Mutations in a nanobody designed against a YopX protein domain-containing protein

The target was a YopX protein domain-containing protein, or possibly one domain of it, with this sequence: MIKFRAWNKENESYLYDVQDTYDTNESCFGDFLLDNERYAVEQFTGLTDVNGKDIYEGDIVQYSDQFYEHSMGGVTDLETEYIGIVIKSNWSLGILINRISHTDAHINHYNAKEFVPFCEFDDPESDVLLKGNVHENPELLEEG

The modelled site comprised strands, neighbouring loops and part of a helix. All structures and binding effects described here were predicted by computation, not measured.

The starting nanobody, which could not be placed reliably on the target, had this sequence: EVQLVESGGGLVQAGGSLRLSCVASGIINGLNFMAWYRQPPGNERDWVATIALGVTLYADSVKGRFTVSRDNAKNTLYLQMNSLEPEDTATYYCWDYDNPIWGQGTLVTVSS

Here is the predicted structure of the unmutated complex.
């Protein structure tokens, strides 16, 4: 489903489903797109997180990347957790990795500052946890 | 067609300041997802800073000294560089995550 939300910079709040706006007091969807001083328009990714929450452009997410490591003592489950921002790059929605927040692994699949399109994940809806968004929770992007 | 033109580089003494500009043409959705990179002489391109939906992120080596800002009316991204060090000497590039193409860059030389 194609849908959008808009962060209103004056009111510091979200308006949802702004693609459906044709109210006489709020012109139309185009007005949200054109007024960049007042609005930041953010696209729904088409995905939900592990809790069924919709994931939008501008959201801050935790991605859990799980590994199996074979050793003399058997198979060990390893995990790398990333914090990142959902963005659009080259017309693809994905995660801009901000940092590794936890890792058991010696070699990680992704690095900070890397953009990873959602299509590269095996099952993103099973491994992505919505933490907040860049407007309301900017502190989530700060290291310590 | 998107084009990015960096400017504002030059020679500056250590401790000095410069402001770089990146004029973007052909961008439709504003400067929502932009970055600055730099390439020191003889080295690989390093990430400097990112602006994403108004939130700014910085590499540890520049945090507190550099500030990213934008002027959407002029389609211009800025990098304010303060307390410059010789290690900041590099060609600086802006980057648009929506249209990932490199420009020619602007050279910053910081003399000791």
């Amino acid at each position: 489903m194609i849908k959008f939300r808009a962060w209103n910079k004056e009111n510091e709040s979200y308006l949802y489903d702004v693609q459906d706006t044709y109210d006489t007091n709020e012109s139309c969807f185009g007005d949200f797109l054109l007024d960049n001083e007042r609005y930041a328009v953010e696209q729904f990714t088409g995905l939900t997180d592990v809790n069924g929450k919709d994931i939008y452009e501008g959201d801050i997410v935790q991605y859990s990347d799980q590994f199996y490591e074979h050793s003399m003592g058997g198979v060990t489950d390893l995990e790398t957790e990333y914090i990142g921002i959902v963005i659009k790059s080259n017309w693809s929605l994905g995660i801009l990795i901000n940092r590794i927040s936890h890792t058991d692994a010696h070699i990680n699949h992704y690095n900070a500052k890397e953009f990873v399109p959602f299509c590269e994940f095996d099952d993103p809806e099973s491994d992505v946890l919505l933490k907040g968004n860049v407007h309301e929770n900017p502190e989530l992007l700060e290291e310590g | 067609e998107v084009q990015l033109v960096e400017s504002g580089g030059g020679l500056v003494q250590a401790g000095g300041s410069l402001r770089l500009s990146c004029v973007a043409s052909g961008i439709i959705n504003g400067l929502n997802f932009m970055a600055w990179y730099r390439q020191p002489p003889g080295n690989e391109r390093d990430w400097v800073a990112t602006i994403a939906l108004g939130v700014t992120l910085y590499a540890d080596s520049v945090k507190g000294r550099f500030t990213v800002s934008r002027d959407n009316a002029k389609n211009t991204l800025y990098l304010q560089m303060n307390s410059l060090e010789p290690e900041d000497t590099a060609t600086y590039y802006c980057w648009d995550y929506d249209n990932p193409i490199w420009g020619q860059g602007t050279l910053v030389t910081v003399s000791s």

Residues are numbered sequentially along each chain, not by an antibody scheme. Each mutant was made from the running best, initially this starting design.

Thr50Leu, in CDR2 of the binder, increased predicted affinity. The complex now had a defined arrangement, with Leu50 resting against target Leu96. Replacing a short polar side chain with a longer aliphatic one probably suited this hydrophobic strand residue. The mutation was kept.

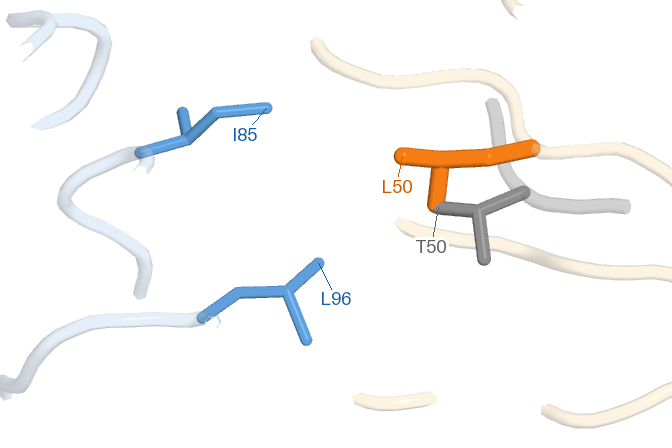
Thr50Leu is shown with target Ile85 and Leu96, with the old side chain in gray, the new one in orange and target residues in blue. In every panel, a dashed line is a polar contact in that particular model; the description keeps to bonds found in a majority of the models.

With Phe33Tyr in CDR1, the computed affinity rose. Tyr33 retained phenylalanine's contact with target Ile87 and added packing and a hydrogen bond with target Glu57, presumably through the new hydroxyl. Binder Tyr97 also gained a hydrogen bond to the backbone of target Lys113. This mutant became the running best.

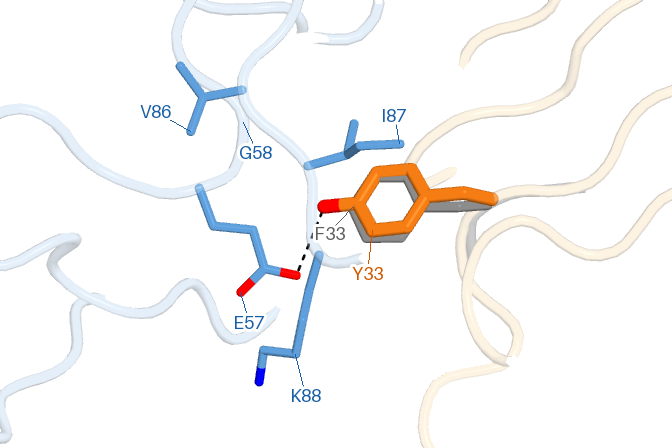
Phe33Tyr is shown with target Glu57, Ile87 and Lys88.

Introduced into the binder, Leu50Pro severely compromised predicted affinity. Proline touched target Lys113 instead of Leu96, and two hydrogen bonds disappeared: binder Tyr97 to target Lys113, and the backbone link from binder Asp98 to target Asn90. Proline's short reach and constrained backbone may both have contributed. Leu50 stayed.

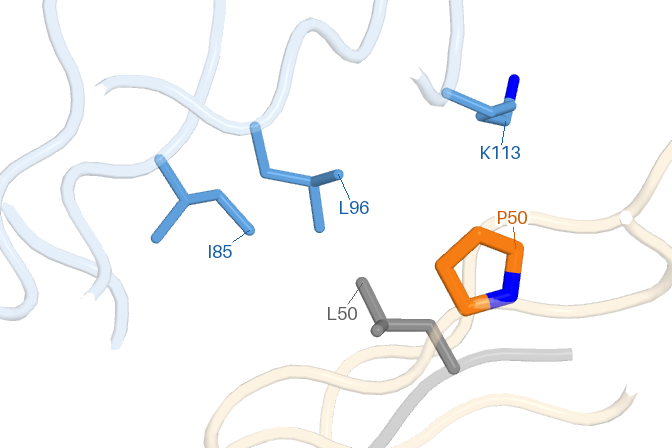
Leu50Pro is shown with target Ile85, Leu96 and Lys113.

For Tyr97Val in CDR3, binding was expected to be weaker than that of the running best. Tyrosine had lain against target Ile87, Leu96 and Phe115, with hydrogen bonds to Ser89 and the Lys113 backbone. Valine merely touched target Ile87 and Ser89, and binder Asp98 lost its bond to target Asn90. A small aliphatic residue apparently could not span this surface, and Tyr97 was retained.

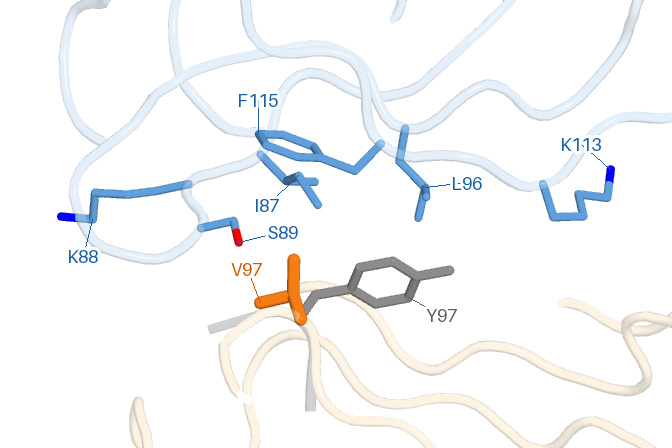
Tyr97Val is shown with target Ile87, Ser89, Leu96, Lys113 and Phe115.

Predicted binding went up with Asn99Ser in CDR3. Asparagine had made no persistent contact, and serine only grazed target Asn90, so the contacts did not readily explain the gain. The mutation was carried forward.

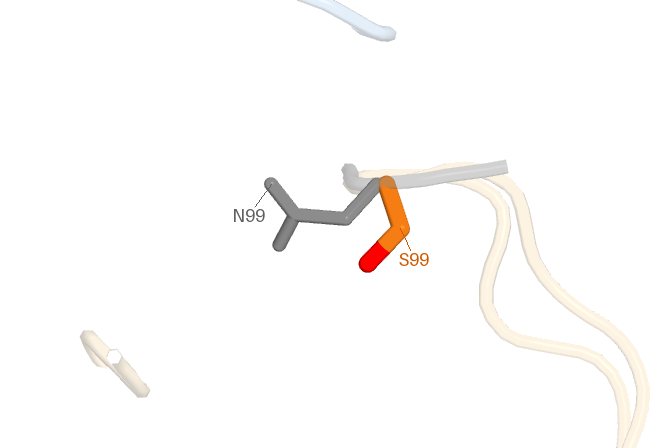
Asn99Ser is shown, with no target residue near enough to be drawn.

Leu50Phe left the nanobody a weaker binder in the model and was discarded. The ring kept the contact with target Leu96 and also reached Ile85. Touching more hydrophobic residues was therefore not enough, perhaps because a rigid ring fitted the space less well than leucine.

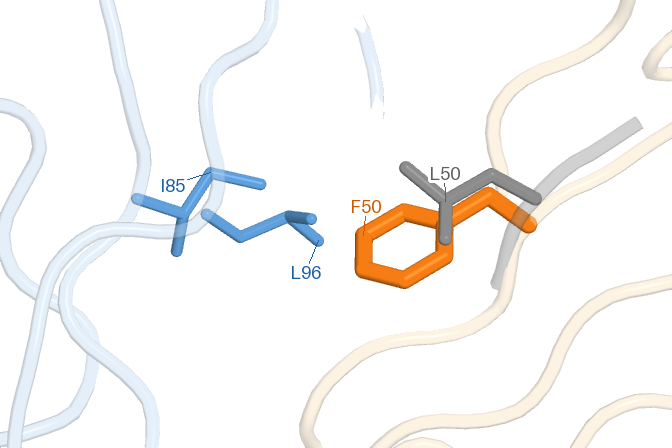
Leu50Phe is shown with target Ile85 and Leu96.

Asp98Leu in CDR3 decreased predicted affinity. Leucine met target Ile87 but gave up the backbone hydrogen bond with Asn90, while binder Tyr97 lost its contact with target Ile87 and its bond to Ser89. Packing against target Glu57 passed from binder Tyr33 to Leu53. The new leucine may have competed with Tyr97 for the same surface, and it was not kept.

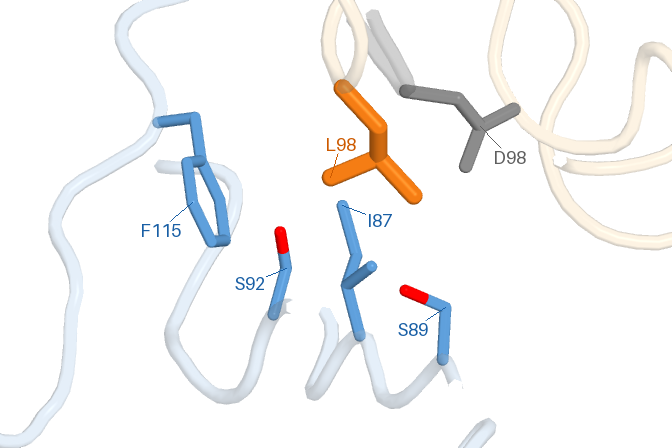
Asp98Leu is shown with target Ile87, Ser89 and Phe115, with the previous binder superimposed on the new pose.

With Leu53Ile in CDR2, the modelled affinity fell. The side chain exchanged its contact with target Val134 for one with His135. Binder Val55 gained contact with target Leu141, but binder Tyr33 no longer packed against target Glu57. Because the two side chains are isomers, shape probably mattered more than hydrophobicity. Leu53 remained.

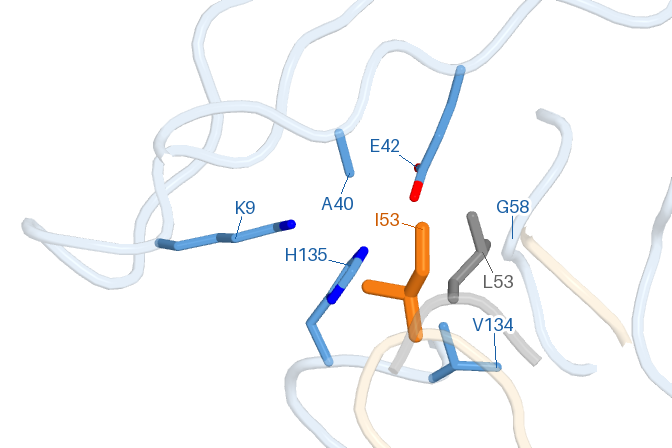
Leu53Ile is shown with target Glu42, Gly58, Val134 and His135.

Introducing Tyr97Leu gave a much poorer predicted affinity, and the mutant was dropped. Leucine contacted target Ile87, Ser89 and Phe115, but lost Leu96 and the hydrogen bonds to Ser89 and Lys113. The binder shifted, and its Asp98 met target Ser89 and traded its backbone pairing with Asn90 for a different hydrogen bond to that residue. Like valine, leucine seemed unable to replace tyrosine's ring and hydroxyl.

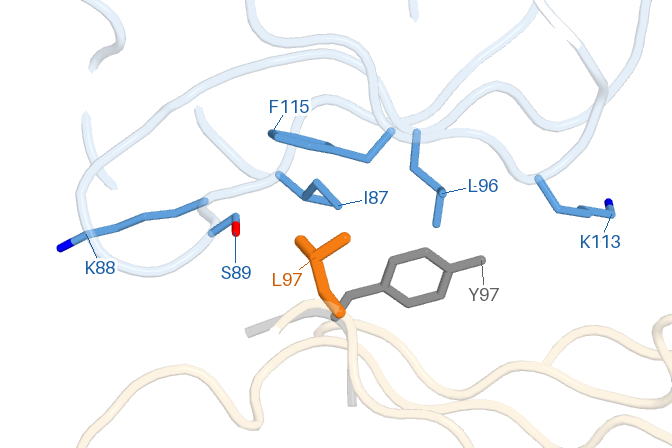
Tyr97Leu is shown with target Ile87, Ser89, Leu96, Lys113 and Phe115.

For the reversion Tyr33Phe, binding was expected to be far weaker. Contact with target Ile87 survived, but the interactions with Glu57 vanished, as did the bond from binder Tyr97 to target Lys113. This mirrored the earlier gain and pointed to the hydroxyl, the only difference between the two side chains. Tyr33 was retained.

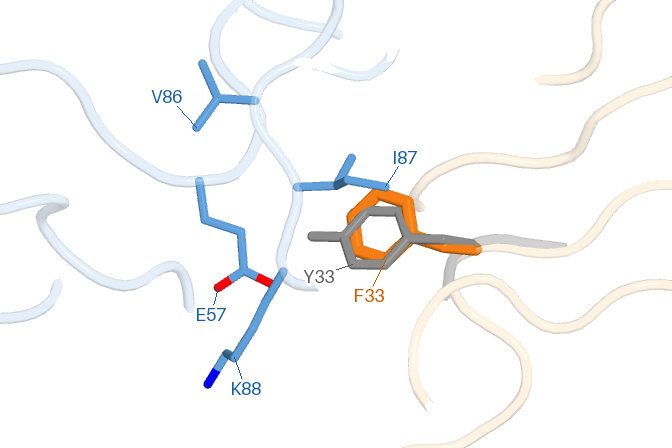
Tyr33Phe is shown with target Glu57, Ile87 and Lys88.

Computed binding went up with Gly54Ser in CDR2. Whereas glycine had no lasting contact, serine formed hydrogen bonds to the backbone of target Val134 and to His135. Binder Val55 also gained packing against target Leu141, and binder Tyr97 against target Lys113. A small hydroxyl side chain appeared well matched to the polar groups of this target loop, and the mutant became the running best.

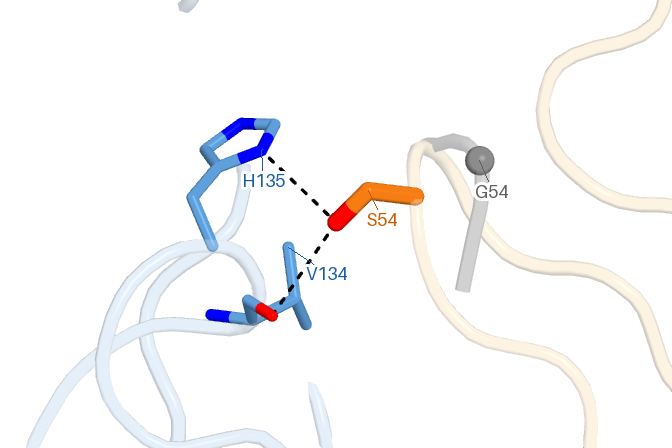
Gly54Ser is shown with target Val134 and His135.

Pro100Asn in CDR3 left the nanobody a much weaker predicted binder. Proline had only brushed target Ser89 and Asn90, asparagine made no stable contact, and binder Tyr97 lost its packing against target Lys113. These small changes hardly explained so large a loss, although proline's rigidity may have supported the loop. Pro100 stayed.

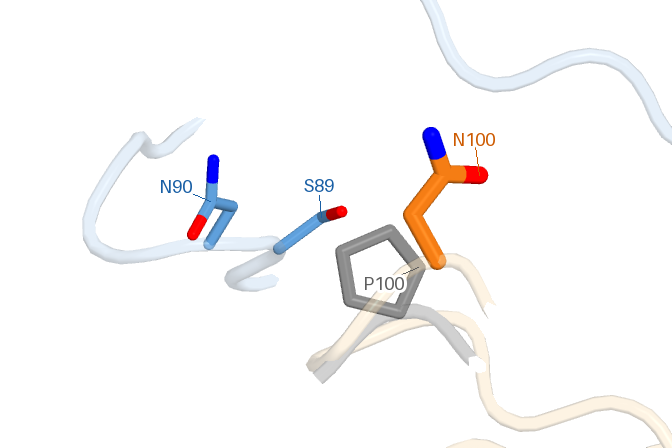
Pro100Asn is shown with target Ser89 and Asn90.

Tyr97Leu, now made in the binder carrying Ser54, sharply decreased predicted affinity. Leucine touched only target Ile87 and Ser89, and the binder again moved. Its Asp98 gained hydrogen bonds to target Ser89 and Asn90, but its Tyr33 and Val55 lost packing against target Glu57 and Pro138, respectively, and its Ser54 lost the bond to target Val134. Tyr97 was kept, and these effects across all three CDRs suggested that it helped orient the whole binder.

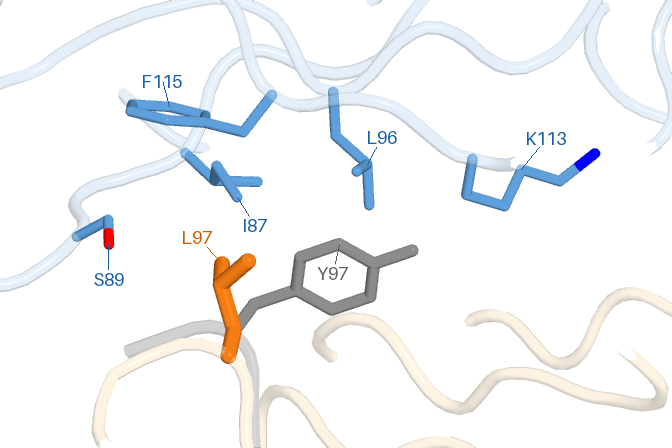
Tyr97Leu is shown with target Ile87, Ser89, Leu96, Lys113 and Phe115.

With Asp98Thr, the computed affinity fell. Threonine preserved the backbone bond with target Asn90 and added contact with Ser89. However, binder Leu50 parted from target Leu96, binder Val55 from target Pro138, and binder Ser54 lost its bond to target Val134. Both replacements of Asp98 thus disturbed other contacts, suggesting that aspartate, which was retained, helped the interface sit as a whole.

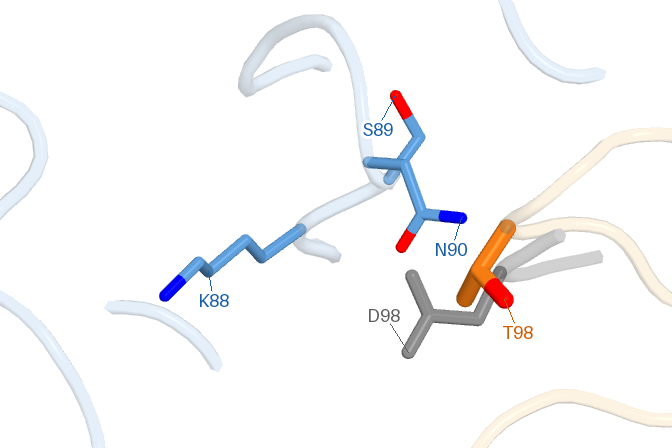
Asp98Thr is shown with target Lys88, Ser89 and Asn90.

Introduced into the binder, Leu50Trp greatly reduced predicted affinity and was discarded. Tryptophan reached target Ile85, Asn98 and Lys113 as well as Leu96, while binder Tyr97 lost both its packing and its hydrogen bond with target Lys113. The bulky ring probably crowded this region, consistent with the milder loss for phenylalanine.

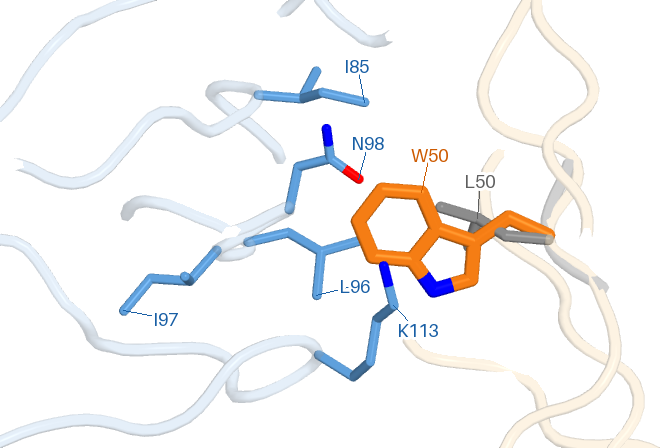
Leu50Trp is shown with target Ile85, Leu96, Asn98 and Lys113.

For Gly30Arg in CDR1, binding was expected to be about on par with that of the running best. Neither residue engaged the target consistently, which probably explained the tolerance of added size and charge. The mutation was not carried forward.

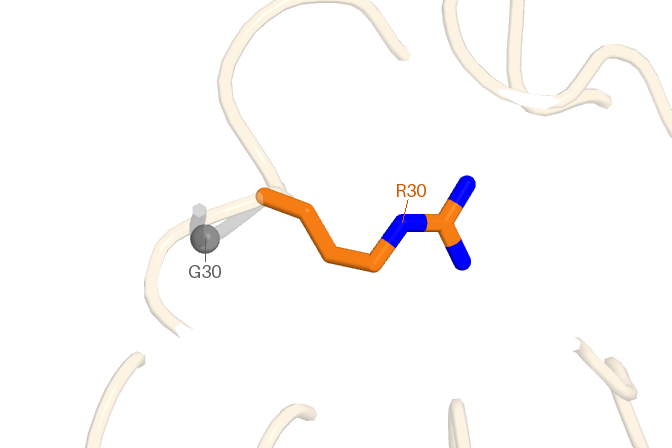
Gly30Arg is shown, with no target residue near enough to be drawn.

Predicted binding went down steeply with Val55Pro in CDR2. Valine had nestled against target Val134, Pro138 and Leu141, whereas the mutant could not be positioned with confidence. Proline restricts the backbone and lacks an amide hydrogen, so it may have distorted the loop facing this hydrophobic patch. Val55 remained.

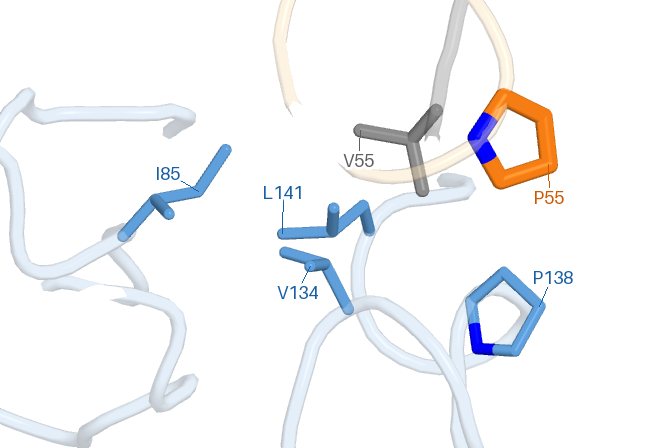
Val55Pro is shown with target Val134, Pro138 and Leu141, with the mutant superimposed on the earlier design's pose.

The best design overall carried Phe33Tyr/Thr50Leu/Gly54Ser/Asn99Ser. It had a confidently modelled interface and was predicted to bind far better than the starting nanobody. Its sequence was: EVQLVESGGGLVQAGGSLRLSCVASGIINGLNYMAWYRQPPGNERDWVALIALSVTLYADSVKGRFTVSRDNAKNTLYLQMNSLEPEDTATYYCWDYDSPIWGQGTLVTVSS

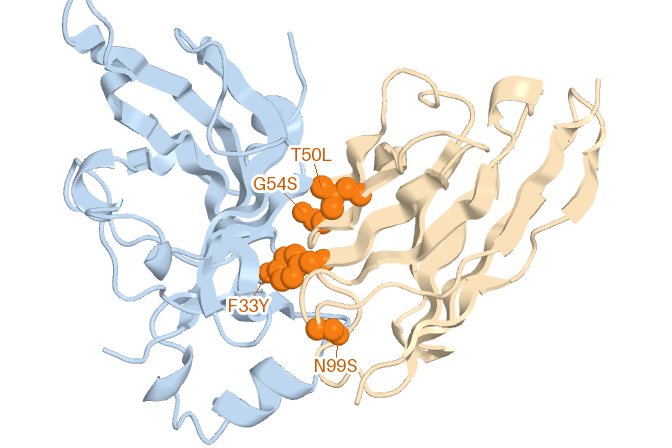
The final complex is shown with the target in pale blue, the binder in pale orange and the mutated side chains as orange spheres.

On the target's strands, the predictions favored two binder tyrosines that combined ring packing with hydrogen bonding: Tyr33 against target Glu57 and Ile87, and Tyr97 across target Ile87, Ser89, Leu96 and Lys113. They also favored a medium-sized aliphatic residue, Leu50, against target Leu96. At the target loop and helix spanning Val134 to Leu141, they favored a small polar Ser54 between the binder's hydrophobic Leu53 and Val55. In CDR3 they preferred Asp98, whose backbone paired with that of target Asn90, followed by Ser99 and Pro100, whose benefit was less easily explained. Binder Trp47 and Leu57 contacted target Lys113 and Leu141, respectively, but were never varied.

The predictions argued against removing the hydroxyl at binder position 33, aliphatic residues at 97, aromatic bulk at 50, proline at 50 or 55, and isoleucine at 53. Overall, they favored modest additions that supplied a hydrogen bond or a hydrophobic contact while leaving the rest of the interface intact.